# Shaping a nanobody against a VapC toxin

A tryptophan stands out on one helix of our target, a VapC family toxin from a type II toxin-antitoxin system of Gammaproteobacteria. The mostly helical site around it mixes hydrophobic side chains with both acidic and basic ones.

Target sequence: MSGRIVADTSVFLAVALAEPERDWIVEVTADCTVLAPEVLPFEIGNALSAMVRRNRLTGDEALGVLECVRQIPVHLVPVDIDKALSLATEFNIYAYDAYFLQSAWRFSCPLLTLDKGMRRIADHLGVRMIRR

Starting nanobody: QVQLQESGGGLVQPGGSLRLSCAASGSGFRIYVMGWYRQAPGKQREQVATILLSSQTKYADSVKGRFTISRDNAKNTVYLQMNSLKPEDTAVYYCNARARSPGDETEDSWGQGTQVTVSS

In silico complex, binder last:
């Protein structure tokens, strides 16, 4: 077993939207168990709806991307809202980001994210990051 | 630079208790994570317990239920209460602090270590 990692919303969207980072994400996660907090599906929905409102996707395209995301293997883990909120207020970030960071710290898992802000906070917490 | 000073190590019988302390000193740093690691002769250093500024904790499986980490943020001091000590807990215990400097650079600092010996 190669190990467990926590991946955030940006990773799942990059794969489903075939962003330039897709191939290396698939490669670095090939032998990993991918974890994410149980809020992940709602974050995906929020991100896709924002893309539709910005005319980056049609509604039908957003639904198609959602189906692609569902094909990505992930193990959803419970969220401790109190601990995540404490982290969010400490670093002045949204709770959405804190759920992923708290999960990675809690399980001693590396974090995979494309978000530079997430990587900076992970560094402060001593959460290892998967980099290309 | 954050400087760390451990204390509280010693010799104790199996089943006994010890309390380790580690005081962090330095200016201009915000210490997000403090923790305890240990290294037995001939083995790699391993995490024992860590604690966030928010007081969230995590422990190595081998010490859960027996060790308790806590911190006093006003004093930048971390403690490790070690109960029900076993011979396999014998090691040099190192304090670690992960801090952000005024320049937003993250640094790990390590103490010099304190010996804990559990012998029957």
């Amino acid at each position: 077993m190669s190990g467990r990692i926590v991946a955030d919303t940006s990773v799942f969207l990059a794969v489903a939207l075939a962003e330039p980072e897709r191939d290396w994400i698939v490669e670095v996660t090939a032998d990993c168990t991918v974890l994410a907090p149980e809020v992940l599906p709602f974050e995906i929905g929020n991100a896709l709806s924002a893309m539709v409102r910005r005319n980056r996707l049609t509604g039908d395209e957003a639904l198609g991307v959602l189906e692609c995301v569902r094909q990505i293997p992930v193990h959803l883990v419970p969220v401790d809202i109190d601990k995540a909120l404490s982290l969010a207020t400490e670093f002045n970030i949204y709770a959405y980001d804190a759920y992923f960071l708290q999960s990675a710290w809690r399980f001693s898992c590396p974090l995979l994210t494309l978000d530079k802000g997430m990587r900076r906070i992970a560094d402060h917490l001593g959460v290892r990051m998967i980099r290309r | 630079q954050v400087q760390l000073q451990e204390s509280g190590g010693g010799l104790v019988q199996p089943g006994g208790s010890l309390r380790l302390s580690c005081a962090a000193s330095g200016s201009g740093f915000r210490i997000y994570v403090m923790g305890w690691y240990r290294q037995a002769p001939g083995k790699q250093r391993e995490q024992v317990a860590t604690i966030l500024l928010s007081s969230q904790t995590k422990y190595a499986d081998s010490v859960k239920g027996r060790f308790t980490i806590s911190r006093d943020n006003a004093k930048n001091t971390v403690y490790l209460q070690m109960n029900s000590l076993k011979p396999e807990d014998t090691a040099v215990y190192y304090c670690n602090a992960r801090a952000r400097s005024p320049g937003d650079e993250t640094e790990d600092s390590w103490g010099q270590g304190t010996q804990v010996t559990v012998s029957s």

Residues are numbered sequentially along each chain, not by an antibody scheme. Each step makes substitutions in the parent, the best nanobody so far, and is judged against it. All structures and effects come from comparing computer predictions of the complex, and none is measured.

## Step 1: Y32R/R98Y

With Y32R in CDR1 and R98Y in CDR3, the nanobody is predicted to bind far worse. In the parent, Y32 rests against target F91 and H124. R98 forms a salt bridge with target D123, hydrogen-bonds to its backbone and lies against target G126. The variant cannot be placed reliably, and either change could be responsible.

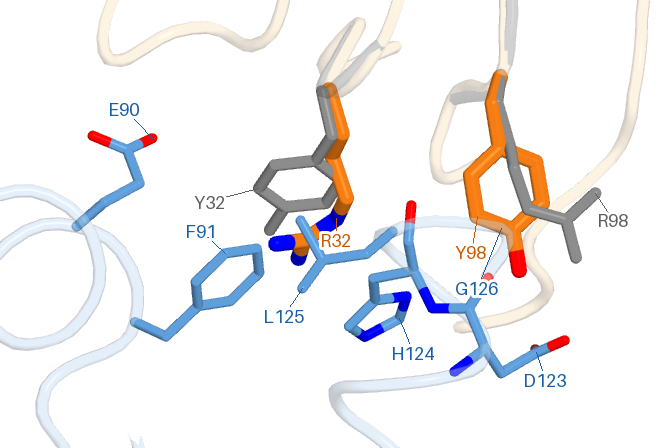
Y32R/R98Y laid onto the parent's pose near target E90, F91, D123 and H124, with old side chains gray, new ones orange and target residues blue. Here and below, any dashes link polar atoms that lie close in one sampled model; some don't hold up in repeat predictions, and the text doesn't count them.

## Step 2: R98L

R98L alone is expected to hurt severely, and again no dependable binding position emerges. Leucine has neither the charge to pair with target D123 nor a side-chain donor for its backbone. We can infer that these polar contacts help anchor CDR3.

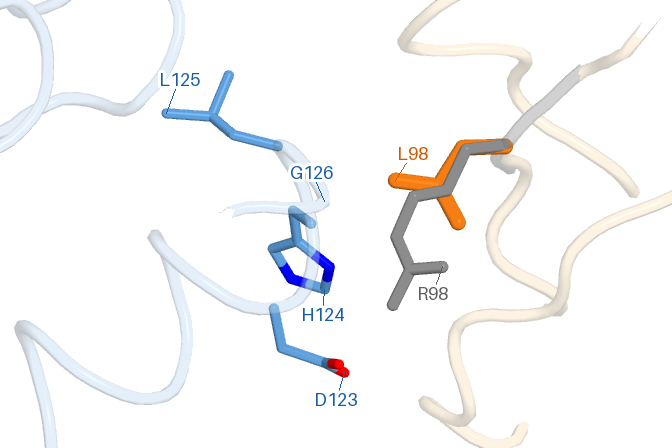
R98L overlaid on the parent's pose beside target D123 and G126.

## Step 3: V33N/E107Y

Predicted affinity is much lower for V33N/E107Y, whose placement is uncertain. The parent's V33, in CDR1, meets target L125, while E107 in CDR3 has no steady partner. A polar amide may suit that leucine poorly, but the new tyrosine could also be at fault.

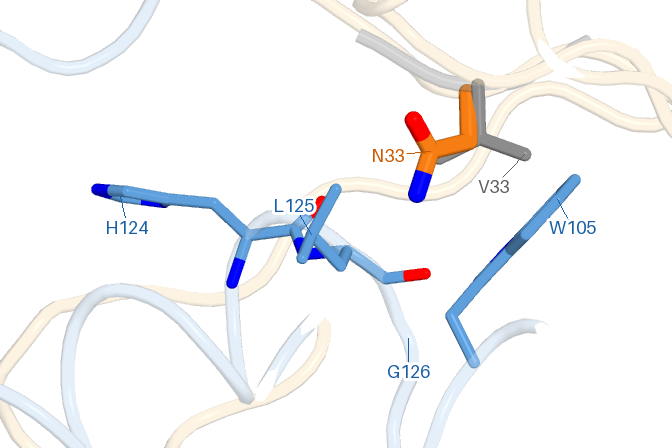
V33N overlaid on the parent's pose near target W105 and L125.

## Step 4: R98V/D104G

The CDR3 pair R98V/D104G is predicted to bind far more weakly. It removes the side chains that form salt bridges with target D123 and R120, respectively, and the model finds no trustworthy arrangement. Given step 2, losing the arginine may be explanation enough.

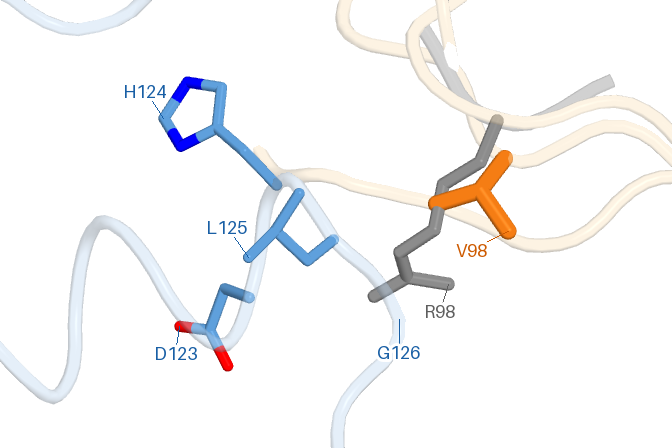
R98V beside target D123, H124 and G126.

## Step 5: T57L

T57L, in CDR2, is expected to hurt greatly. The threonine only grazes target W105, yet its replacement leaves the complex without a well-defined geometry. The contacts do not explain this. The starting design is still the parent.

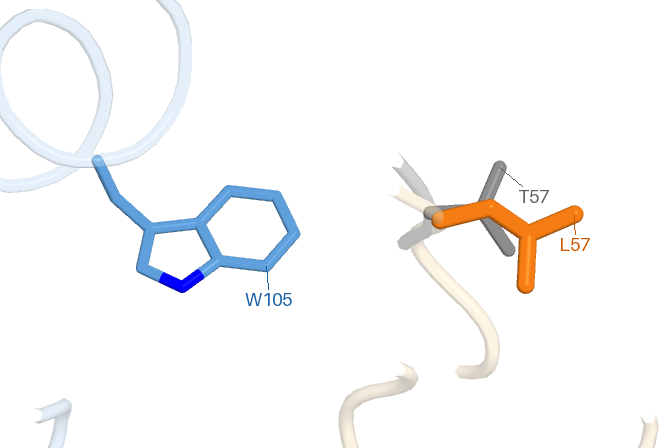
T57L near target W105.

## Step 6: Y32H

Y32H is predicted to bind far more tightly. Histidine keeps the tyrosine's contact with target F91 and gives up the one with H124, but it now touches and hydrogen-bonds to target E90. Binder D104 also gains a hydrogen bond to target H124. A smaller ring with a nitrogen donor seems well matched to a spot where an aromatic residue adjoins a carboxylate. This variant becomes the parent.

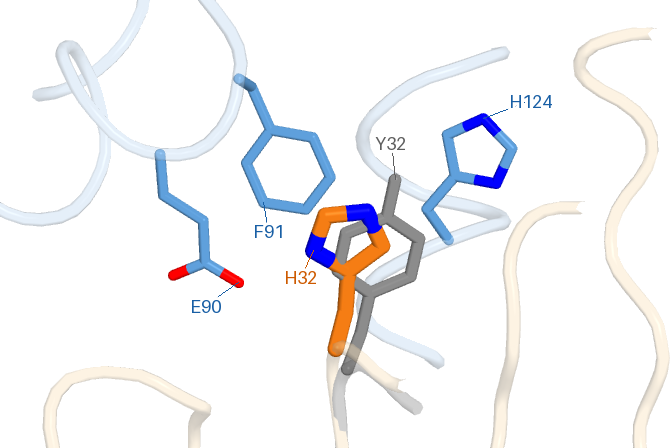
Y32H with target E90, F91 and H124.

## Step 7: T50K

Predicted affinity is lower with T50K in CDR2. A glancing contact with target W105 gives way to an equally faint one with target G126. The lysine may bring a charge to the interface without finding a partner, so the parent keeps its threonine.

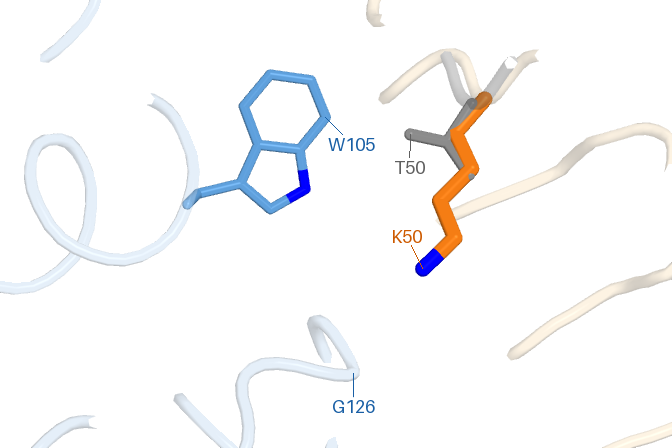
T50K with target W105 and G126.

## Step 8: S54T/Q56G

Together, the CDR2 substitutions S54T/Q56G are expected to hurt badly. Binder position 54 skims target S86 and E90 both before and after. Q56, however, lies against target K83 and W105 and hydrogen-bonds to target Q102 and the K83 backbone. Glycine loses those bonds and most of the packing, making it the likelier cause, even though binder H32 picks up contact with target H124.

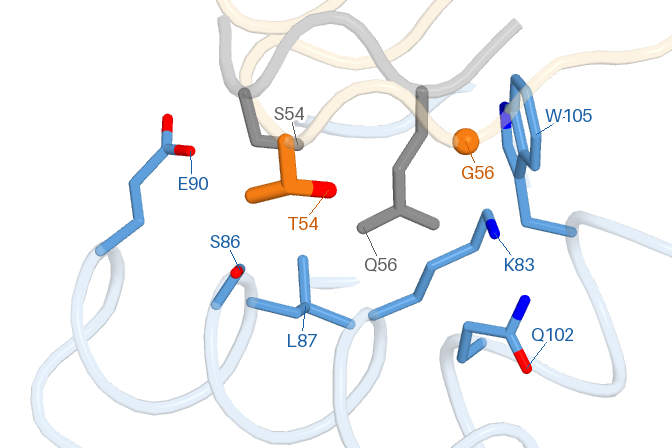
S54T/Q56G among target K83, S86, E90, Q102 and W105.

## Step 9: V33I/T106A

The V33I/T106A variant is predicted to bind worse. Isoleucine preserves the contact with target L125. In CDR3, alanine still touches target D123 and H124 but lacks the threonine hydroxyl, and the hydrogen bonds to both disappear. That loss is a plausible cause, although the extra bulk at binder position 33 may contribute.

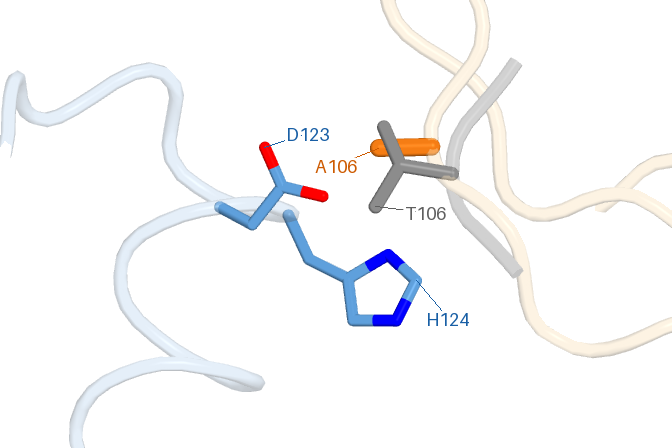
T106A beside target D123 and H124.

## Step 10: L53N

L53N, in CDR2, leaves predicted affinity about the same. Asparagine sits against target E90 as leucine does, and binder H32 gains contact with target H124. Position 53 apparently does not need a hydrophobic side chain. With no advantage, the substitution is not carried forward.

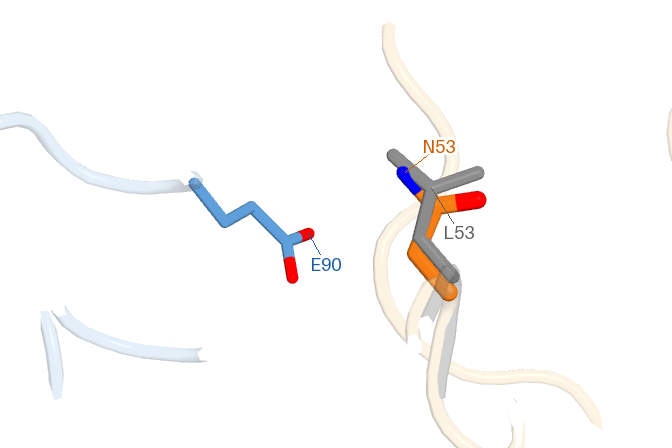
L53N next to target E90.

## Step 11: L53R/S54T

L53R/S54T is expected to help. R53 adds a salt bridge to the existing contact with target E90, and T54 settles more fully against target S86 and E90. Binder R30, in CDR1, also pairs with that glutamate. At target H124, binder H32 gains packing while T106 loses it.

Positive charge near an acidic residue is a reasonable explanation, but closer packing by the threonine could share the credit. Both substitutions enter the parent.

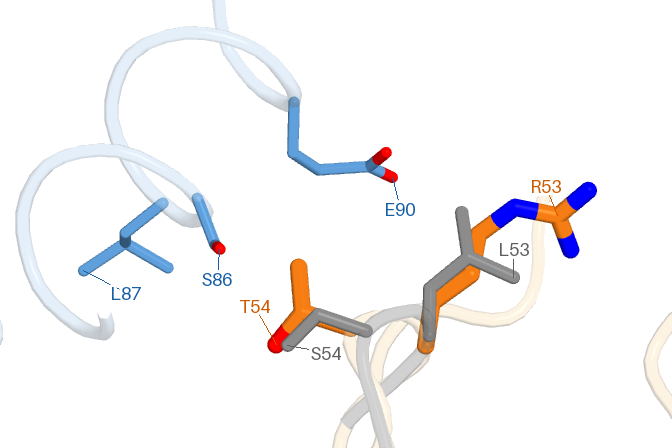
L53R/S54T with target S86, L87 and E90.

## Step 12: T54W/Q56D

Predicted affinity is higher with T54W/Q56D. Where threonine reaches only target S86 and E90, the broad indole also covers target K83, L87, F91 and L125. D56 stays against target K83 and W105, trading the glutamine's hydrogen bonds for a salt bridge with target R106.

The neighbors adjust as well. Binder R30 adds packing with target E90, while R53, H32 and L52 lose packing with target E90, H124 and L125, respectively. Hydrophobic burial and the new charge pair probably outweigh those losses, though their shares cannot be separated. This variant is the new parent.

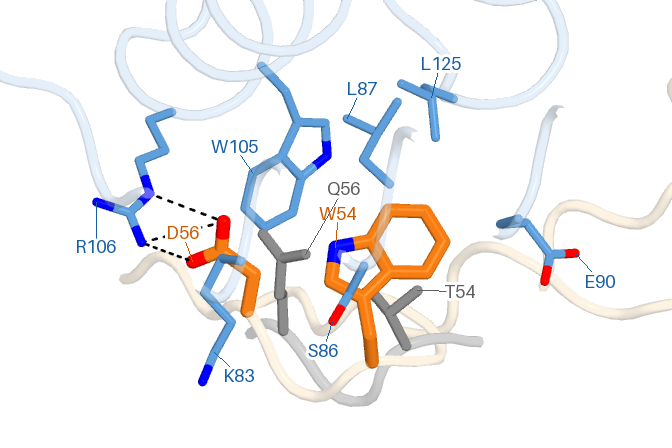
T54W/Q56D among target K83, L87, E90, W105, R106 and L125.

## Step 13: T50I/R98S

T50I/R98S is predicted to bind much more weakly, and its position on the target is unresolved. T50 has only marginal contact with target W105, whereas serine cannot reproduce R98's salt bridge with target D123. The result fits the earlier replacements of this arginine, though the isoleucine may also be harmful.

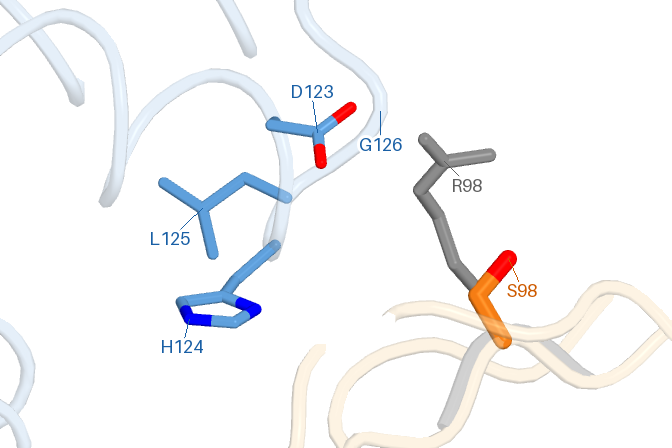
R98S overlaid on the parent's pose near target D123 and G126.

## Step 14: D56E/D104S

For D56E/D104S, predicted affinity is far lower. The longer E56 hydrogen-bonds to target Q102 but loses the salt bridge with target R106. S104 keeps neither the salt bridge with target R120 nor the hydrogen bond to target H124.

Packing shifts too, with W54 leaving target K83, and R30 and H32 fitting less closely against target E90. New contacts, including a salt bridge from binder R53 to E90, do not appear to compensate.

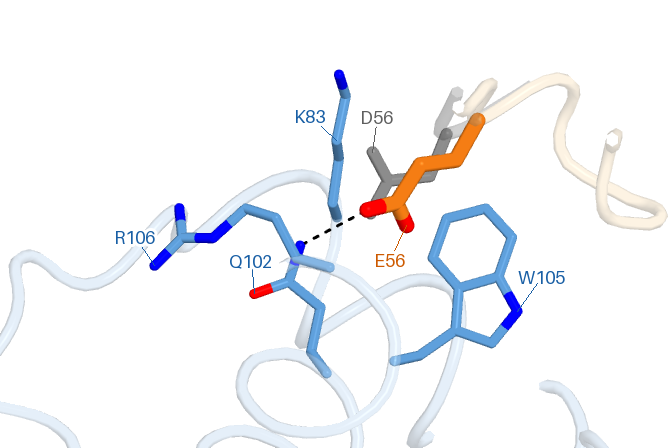
D56E with target K83, Q102, W105 and R106.

## Step 15: L52V/D56E

The CDR2 combination L52V/D56E is predicted to bind worse. Valine still contacts target W105, but E56 again bonds to target Q102 in place of R106. Binder W54 loses contact with target K83 and F91, and R30 loses its packing with target E90.

Both glutamate variants lack the R106 salt bridge, which suggests that length matters as well as charge. Neither tests D56E alone.

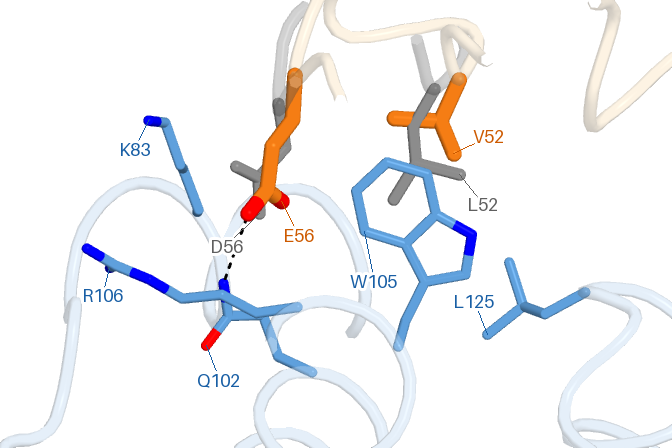
L52V/D56E near target K83, Q102, W105 and R106.

## Step 16: R100I/T106R

R100I/T106R, both in CDR3, is expected to hurt substantially. Isoleucine maintains position 100's contact with target H124. The new arginine forms a salt bridge with target D123, but the threonine's hydrogen bonds to D123 and H124 vanish, and binder W54 loses touch with target L125. An added charge pair is no guarantee of improvement. As in step 9, those hydrogen bonds may matter, though the other substitution could contribute.

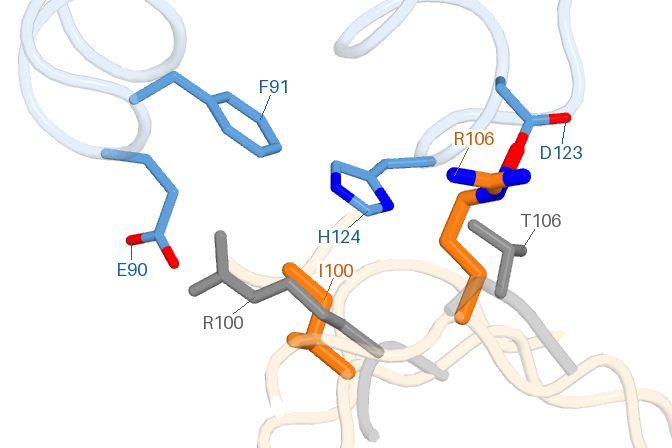
R100I/T106R near target D123 and H124.

## What this target wants

The best design comes from step 12 and carries Y32H/L53R/S54W/Q56D relative to the start. It is predicted to bind far better than the starting nanobody, with a confidently modelled interface.

Final nanobody: QVQLQESGGGLVQPGGSLRLSCAASGSGFRIHVMGWYRQAPGKQREQVATILRWSDTKYADSVKGRFTISRDNAKNTVYLQMNSLKPEDTAVYYCNARARSPGDETEDSWGQGTQVTVSS

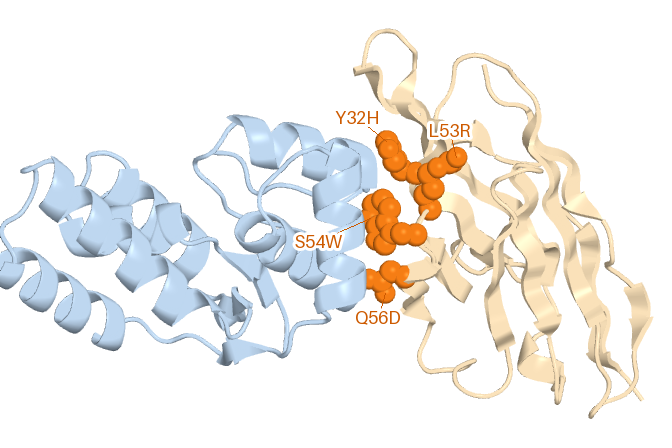
The whole final complex, with the target pale blue, the binder pale orange and side chains that differ from the start as orange spheres.

In CDR1, the predictions favor histidine at 32, a compact ring that hydrogen-bonds to target E90 while touching F91. This is the one gain traced to a single substitution. R30 supplies a complementary charge for the glutamate, and V33 meets target L125.

In CDR2, they favor a large aromatic at 54 across the patch around target L87, F91 and L125, together with a short acid at 56 for target R106. Binder L52 and K58 lie against target W105, and K58 hydrogen-bonds to its backbone and to target S108. Position 53 seems more permissive, and its arginine has no steady contact in the final model.

In CDR3, they favor keeping the polar network: R98 paired with target D123, D104 with target R120 and H124, and the small hydrogen-bonding T106 beside target D123 and H124.

The predictions argue most consistently against replacing R98. They also disfavor lysine at binder position 50 and leucine at 57. On the less direct evidence of paired substitutions, avoid glycine or glutamate at 56, asparagine or isoleucine at 33, and losing the acid at 104 or the hydroxyl at 106.